The target is an ABM domain-containing protein from Pseudomonadota, and the sequence used here may be just one domain of it. Its binding site runs from a helical surface, across a loop, to a strand rich in charged residues. The binder is a nanobody (VHH).

Target sequence: MAATDNANQNLVVTAFWEVNSGEEGTVADLLKDFLPQAQREPGVKAFQIHQNVAKPREFFFYEVFAGEAAFAEHQQTDHFKNIILGQAIPKLARRERSQFRFI

Starting nanobody: EVQLVESGGGLVQPGGSLTLSCAASGFTGPLPFMAWYRQAPGKKRELVAGILLTKFPYYADSVKGRFTISRDNAKNSVYLQMNSLRAEDTAVYYCAAEFEAGGGMDHDHLYWGQGTLVTVSS

A model of the two together, with the target as the first chain:
């Protein structure tokens, strides 16, 4: 099977958030609204968001996109703008993201 | 040391204009995301405008048509042109940027500037 270029291979994105003290409930509610919208994007193969049981200010994201173009499209959606950029980002103390490929 | 340095705030009359600037330093990779947020007295911090490395822009509905965000990737700087200013635009404006930490397995980091005050008053 001829491989496509790396731009078309699945892209895994992970994110870690630490929410400002006292904002964890608000952020959890925002993410509950966001998650099904992200999961419905055509280029999203998996999208999971987890809250740390012992440290409720901490959230972990596991995201799989159909390629770099799908990840770019994800960042241009109205739900990304309105929920992530508009409401969640200002409530975060820390945000870290990393990209991976399947081995 | 990673730093975001904001400038351009000040006092301006309604209908006036200001340009805000934010220069990023102390990093070794591309800046995937840069943005301006603002916080008015008694209000929560809100998105004003953002811009991706590709220069794809975002605007809050309240500023569309009046504000323009741009970036200079060579200088790692982001600018906000604010026209037709109104009293409700009065706020502290914060630069935000996502930085790629140095080499290896480092992760992107989100950083905030100290803020620059914009006051719109006759």
């Amino acid at each position: 099977m001829a491989a496509t270029d790396n731009a078309n291979q699945n892209l895994v994105v992970t994110a870690f958030w630490e929410v400002n003290s006292g904002e964890e409930g608000t952020v959890a509610d925002l993410l509950k609204d966001f998650l099904p919208q992200a999961q419905r994007e055509p280029g999203v193969k998996a999208f999971q968001i987890h809250q740390n049981v012992a440290k409720p200010r901490e959230f972990f994201f596991y995201e799989v996109f159909a390629g770099e173009a799908a990840f770019a499209e994800h960042q241009q959606t109205d739900h990304f703008k309105n929920i992530i950029l508009g409401q969640a980002i200002p409530k975060l103390a820390r945000r870290e993201r990393s990209q991976f490929r399947f081995i | 040391e990673v730093q975001l340095v904001e400038s351009g705030g000040g006092l301006v009359q309604p209908g006036g204009s200001l340009t805000l600037s934010c220069a990023a330093s102390g990093f070794t990779g591309p800046l995937p995301f840069m943005a301006w947020y603002r916080q008015a007295p008694g209000k929560k911090r809100e998105l004003v405008a953002g811009i991706l490395l590709t220069k794809f822009p975002y605007y809050a509905d309240s500023v569309k048509g009046r504000f323009t965000i741009s970036r200079d990737n060579a200088k790692n700087s982001v600018y906000l042109q604010m026209n037709s200013l109104r009293a409700e635009d009065t706020a502290v404006y914060y630069c935000a940027a996502e930085f790629e930490a140095g080499g290896g397995m480092d992760h992107d980091h989100l950083y905030w500037g100290q803020g620059t005050l914009v006051t719109v008053s006759s």

Residues are numbered sequentially along each chain, not by an antibody scheme. Every structure and outcome here reflects a computed view of the interface rather than a laboratory measurement.

At the start, the nanobody's Phe33 in CDR1 and its framework residues Tyr37, Arg45, Leu47 and Trp112 cover a hydrophobic patch formed by target Leu85, Gly86, Ile89 and Pro90. CDR2 rests against helical target residues Gln76 and Lys81, while CDR3 runs along the target strand from Arg95 to Ser98. Each variant is made from, and compared with, the best design so far, called the reference.

## Variant 1: Asp108→Ser/Leu110→Phe

Both changes lie in CDR3. Asp108 makes a backbone hydrogen bond with target Arg97, while Leu110 makes one with target Arg95 and packs against that residue and Ile89.

Predicted binding is improved, and this variant becomes the reference. Ser108 only grazes the strand and Phe110 rests on target Ile89, with neither backbone bond retained. A larger hydrophobic side chain may suit the loop, but the thinner set of contacts does not explain the gain, and neither change can be credited alone.

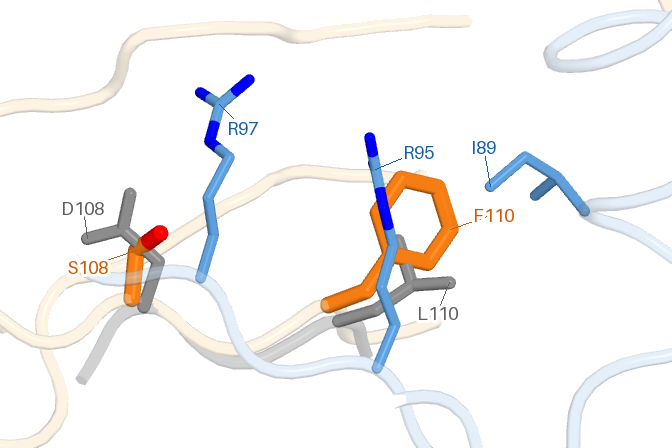
Asp108→Ser/Leu110→Phe, with old side chains in gray, new ones in orange, and target Ile89, Arg95 and Arg97 in blue. Dashes in these pictures mark polar contacts in a single prediction; the text follows the consensus of the predictions, so the two can differ.

## Variant 2: Glu98→Asp

Glu98 in CDR3 forms a salt bridge with target Arg97. Aspartate keeps the charge on a side chain one carbon shorter.

The variant is predicted to bind far worse, and no reliable bound arrangement emerges. The salt bridge probably depends on glutamate's reach as well as its charge.

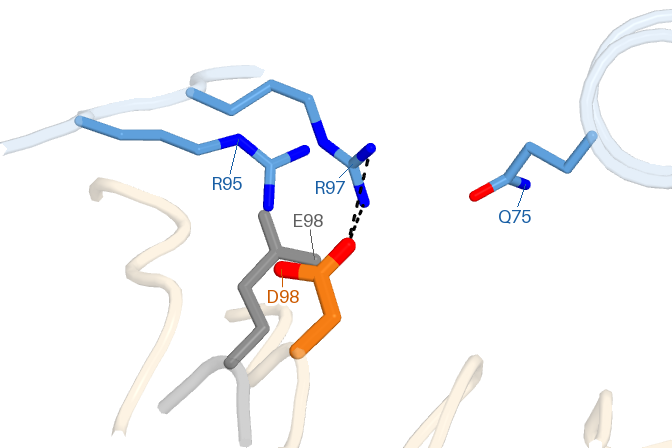
Glu98→Asp with target Gln75, Arg95 and Arg97.

## Variant 3: Tyr58→His

Tyr58 in CDR2 lies against target Gln75, Lys81 and Leu85 and hydrogen-bonds to the Gln75 backbone. Histidine offers a smaller, more polar ring.

Predicted binding is sharply reduced, and the nanobody cannot be placed with confidence. Histidine may be unable to cover the helical surface while also reaching the target backbone.

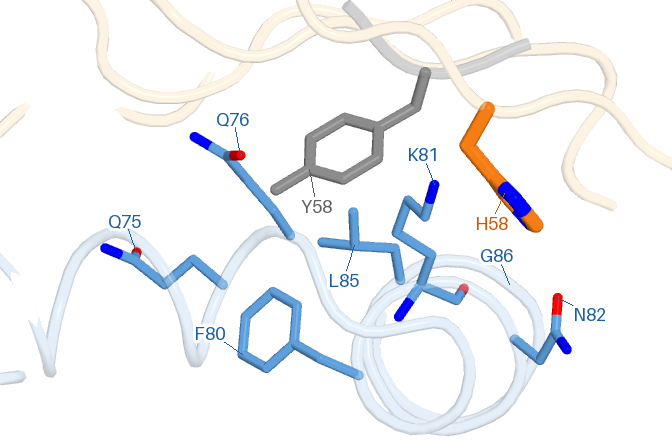
Tyr58→His among target residues including Gln75, Lys81 and Leu85.

## Variant 4: Phe56→Leu

Phe56, also in CDR2, leans on target Gln76. Leucine stays hydrophobic but replaces the flat ring with a branched chain.

This variant ranks far lower, with an uncertain binding geometry. A plausible reading is that a ring fits against the glutamine in a way that hydrophobicity alone does not reproduce.

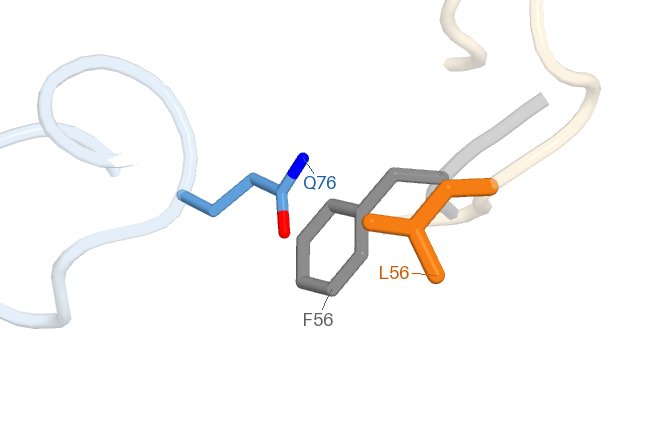
Phe56→Leu beside target Gln76.

## Variant 5: Tyr58→Leu

Leucine replaces the nanobody tyrosine that spans target Gln75, Lys81 and Leu85, removing both ring and hydroxyl.

The change is predicted to weaken binding, and it leaves no dependable structure to inspect. Leucine's side chain cannot hydrogen-bond to the target backbone, so, like histidine, it probably supplies only part of what tyrosine does.

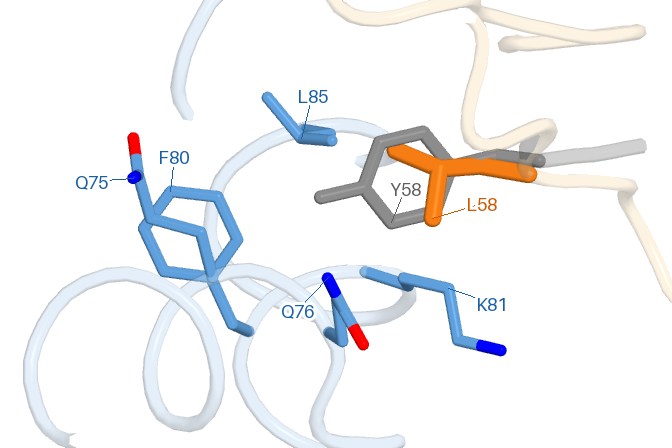
Tyr58→Leu with target Gln75, Gln76, Phe80, Lys81 and Leu85.

## Variant 6: Phe56→Val/Ser108→Phe

The nanobody ring on target Gln76 shrinks to valine. In CDR3, Ser108, which brushes target Arg95, Glu96 and Arg97, becomes a bulky aromatic.

Together they rank much lower, and the complex is poorly defined. Lost packing in CDR2 or crowding along the strand could be responsible, and this pair cannot distinguish them.

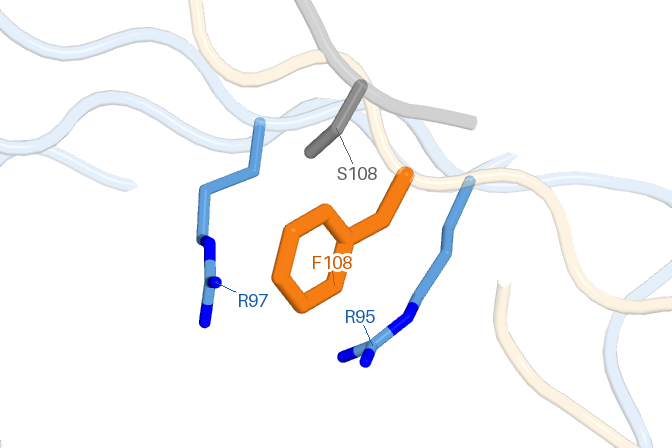
Ser108→Phe near target Arg95 and Arg97.

## Variant 7: Tyr58→Phe/Phe110→Tyr

One hydroxyl is removed from nanobody Tyr58, which bonds to the backbone of target Gln75. Another is added to nanobody Phe110, which sits on target Ile89.

Predicted binding is greatly reduced, with no trustworthy placement of the nanobody. Both rings survive, so the cost may come from losing a hydrogen bond, pressing a polar group against a hydrophobic patch, or both.

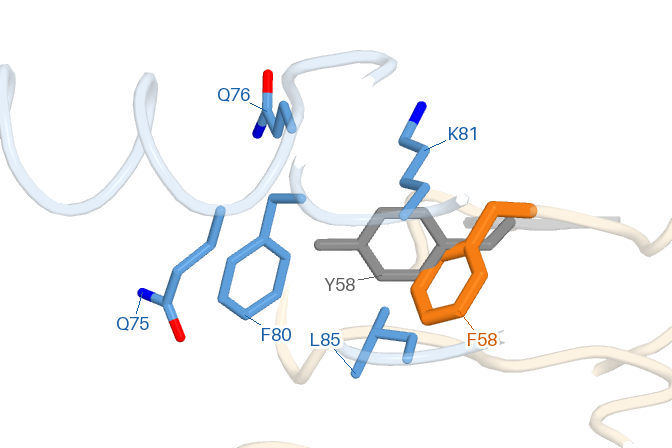
Tyr58→Phe with target Gln75, Gln76, Phe80, Lys81 and Leu85.

## Variant 8: Leu52→Glu/Phe56→Leu

Leu52 in CDR2 makes only glancing contact with target Gln75. It takes on a negative charge, while nearby Phe56, on target Gln76, again becomes leucine.

The pair is predicted to bind worse, and its contacts cannot be assigned reliably. Phe56→Leu is unfavorable alone and could account for the loss, so little can be concluded about the glutamate.

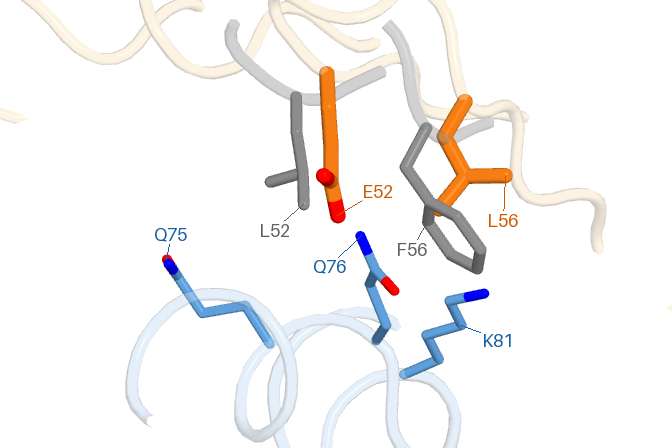
Leu52→Glu/Phe56→Leu near target Gln75, Gln76 and Lys81.

## Variant 9: Phe56→Ser/Asp106→Gly

A small polar residue replaces the nanobody ring on target Gln76. In CDR3, Asp106, which skims target Arg97 and Ser98, loses its side chain.

Predicted binding is essentially unchanged, so the reference stays. Ser56 hardly reaches target Gln76, and nanobody Tyr58 loses its hydrogen bond and its contact with target Leu85. However, Gly106 pairs backbone to backbone with target Gln99, and nanobody His107 gains a bond to the backbone of target Arg97. Gains along the strand may offset losses on the helices.

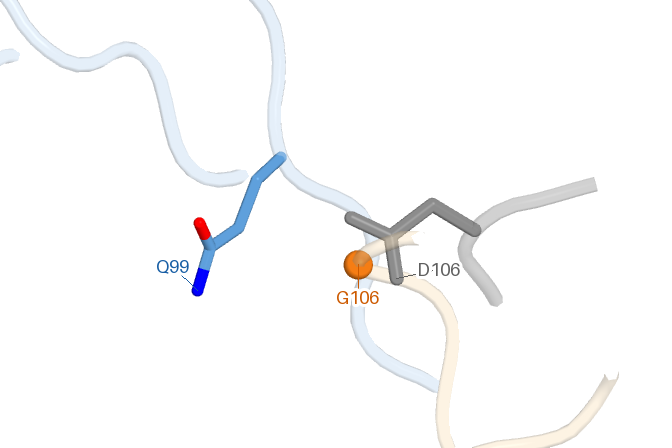
Asp106→Gly beside target Gln99.

## Variant 10: Asp106→Arg/His109→Tyr

Nanobody Asp106, in light contact with target Arg97 and Ser98, switches from negative to positive. His109, which packs against target Glu96, receives a larger ring.

The variant is predicted to bind far better and becomes the reference. Arg106 forms a salt bridge with target Glu68 and engages target Gln99 through packing, backbone pairing and further hydrogen bonding. Tyr109 stays on target Glu96, to which nanobody His107 now hydrogen-bonds. Arginine's length and charge offer a likely explanation, although neither change is tested alone. The gain comes despite nanobody Lys44 approaching the like-charged target Lys91.

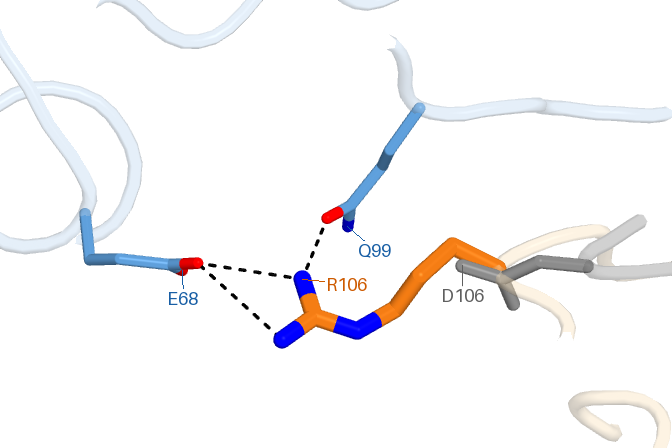
Asp106→Arg with target Glu68 and Gln99.

## Variant 11: Phe56→Leu/Tyr109→Arg

Nanobody Phe56 rests on target Gln76, and Tyr109 on target Glu96. The first becomes leucine, while the second takes a charge opposite to its partner's.

Predicted binding is strongly reduced. Leu56 still touches target Gln76 and Arg109 adds a salt bridge to target Glu96, but the backbone of nanobody Tyr59 loses its bond to target Lys81. The leucine, already unfavorable alone, may be responsible. A new salt bridge does not guarantee a better interface overall.

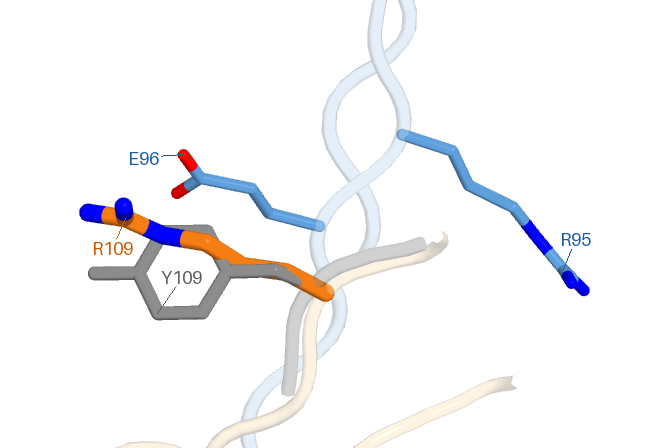
Tyr109→Arg next to target Arg95 and Glu96.

## Variant 12: Leu52→Thr/Glu98→Lys

Nanobody Leu52, now at the fringe of target Gln76, becomes smaller and more polar. Glu98, the salt-bridge partner of target Arg97, has its charge reversed.

This combination ranks far lower and yields no convincing complex. Lysine would turn attraction to the arginine into repulsion, making it the likelier cause, though the threonine may contribute.

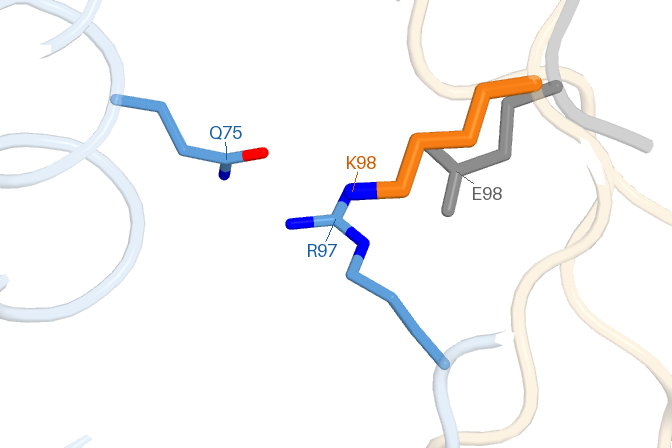
Glu98→Lys, with the variant overlaid on the earlier design's pose, near target Gln75 and Arg97.

## Variant 13: Lys55→Gly

Lys55 sits in CDR2 beside Phe56 and has no persistent contact with the target. Glycine removes its side chain and positive charge.

The change is predicted to strengthen binding and is carried into the reference. Gly55 makes no lasting contact either, so contacts do not explain the result. Glycine might let the loop turn more comfortably, or the loss of charge might help indirectly.

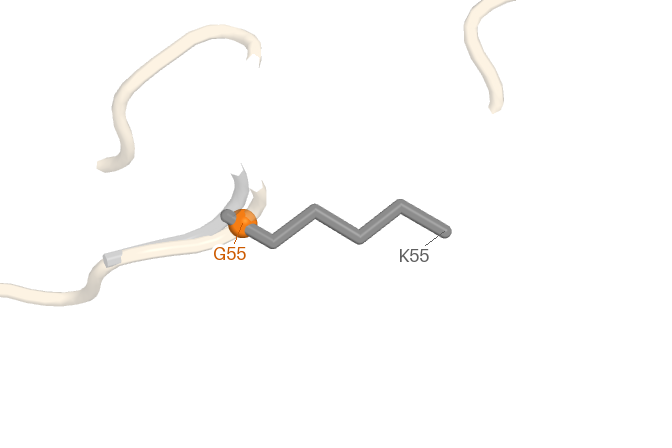
Lys55→Gly, with no target residue close enough to be drawn.

## Variant 14: Leu52→Glu/Glu98→Asp

An acidic residue replaces nanobody Leu52, which just brushes target Gln76. Meanwhile, the glutamate that bridges to target Arg97 is shortened.

The variant is predicted to bind much worse, and its position on the target is unresolved. This agrees with the effect of Glu98→Asp alone, and the added acid in CDR2 does not appear to compensate.

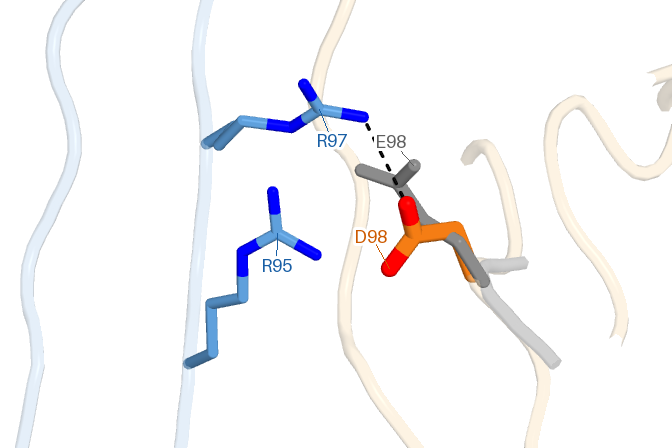
Glu98→Asp with target Arg95 and Arg97.

## Variant 15: Phe56→Leu/His107→Tyr

His107 in CDR3 hydrogen-bonds to target Glu96, Ser98 and the Arg97 backbone, and also packs against Glu96. It becomes tyrosine, while leucine replaces the ring on target Gln76.

Predicted binding falls steeply, leaving no well-defined complex. Tyrosine could disturb the polar network, but the accompanying leucine prevents a separate judgment.

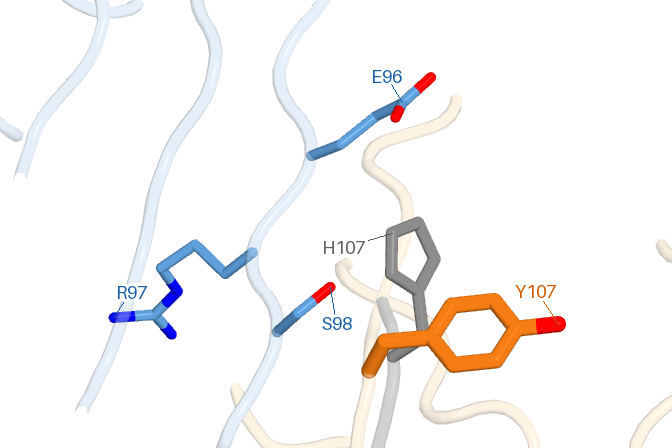
His107→Tyr with target Glu96, Arg97 and Ser98.

## Variant 16: His107→Tyr

Here the nanobody histidine that bonds to target Glu96, Arg97 and Ser98 is replaced on its own.

The variant ranks far below the reference. Tyr107 keeps a hydrogen bond to target Glu96 and packs against it and Ser98, but the bonds to Ser98 and the Arg97 backbone disappear. Nanobody Tyr59 also loses its backbone bond to target Lys81. Histidine's compact ring, able to donate and accept hydrogen bonds, seems to match this strand better than tyrosine's more distant hydroxyl.

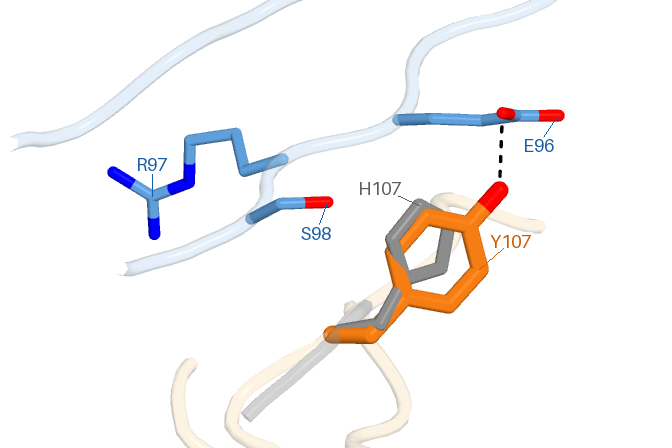
His107→Tyr beside target Glu96, Arg97 and Ser98.

## Variant 17: Tyr58→Ala/Tyr109→Leu

Two nanobody tyrosines become aliphatic. Tyr58 bonds to the backbone of target Gln75 and covers Lys81 and Leu85, while Tyr109 lies on target Glu96.

The changes are predicted to weaken binding greatly. Ala58 retains only the contact with target Lys81, and Leu109 still meets target Glu96. Nanobody Leu52 settles against target Gln76, but nanobody Tyr59 and His107 lose hydrogen bonds to target Lys81 and Arg97, respectively. Earlier replacements point to the loss of Tyr58 as the likely cause, without excluding a cost at position 109.

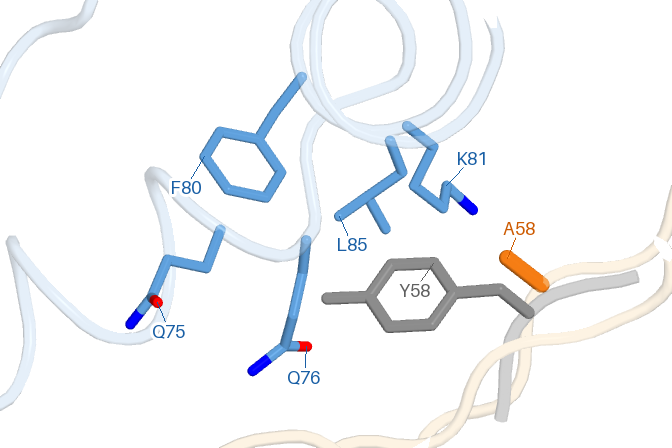
Tyr58→Ala with target Gln75, Gln76, Phe80, Lys81 and Leu85.

## The resulting design and its lessons

The best design is variant 13, which carries Lys55→Gly/Asp106→Arg/Asp108→Ser/His109→Tyr/Leu110→Phe and is predicted to bind far better than the starting nanobody.

Final sequence: EVQLVESGGGLVQPGGSLTLSCAASGFTGPLPFMAWYRQAPGKKRELVAGILLTGFPYYADSVKGRFTISRDNAKNSVYLQMNSLRAEDTAVYYCAAEFEAGGGMRHSYFYWGQGTLVTVSS

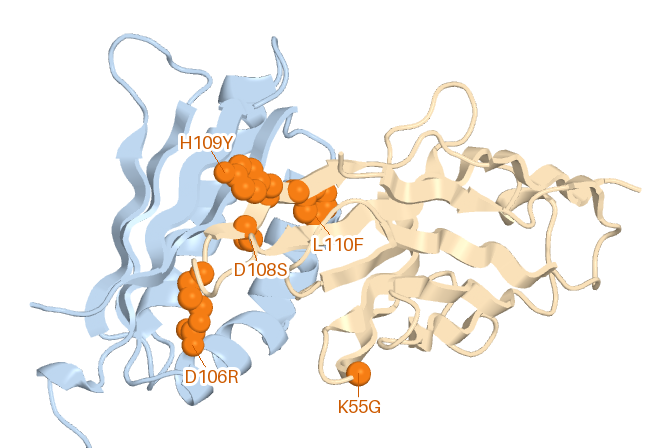
The whole final complex, with the target in pale blue, the nanobody in pale orange, and side chains that differ from the start as orange spheres.

The predictions favor a CDR3 that pairs its backbone with the target strand, here through positions 106, 108 and 110, and matches the surrounding side chains in both reach and chemistry. That means glutamate at 98 for target Arg97, arginine at 106 for target Glu68 and Gln99, and histidine at 107 for the strand's polar groups. Ser108, Tyr109 and Phe110 complete the favored loop, although, like Arg106, they enter only through paired changes.

On the helical surface, the predictions favor nanobody Tyr58, with its ring and hydroxyl, along with Phe56 against target Gln76 and glycine at 55. Nanobody Phe33, Tyr37, Arg45, Leu47 and Trp112 cover the target's hydrophobic patch from Leu85 to Pro90, but they are never varied, so their preferences remain untested.

The predictions argue against shortening Glu98 or reversing its charge, replacing Tyr58 with smaller residues, enlarging His107 to tyrosine, and putting branched aliphatic residues at 56. Losing the Phe56 ring is tolerated only in the variant that pairs serine there with Gly106. At these nanobody positions, even a conservative-looking change can carry a large predicted cost.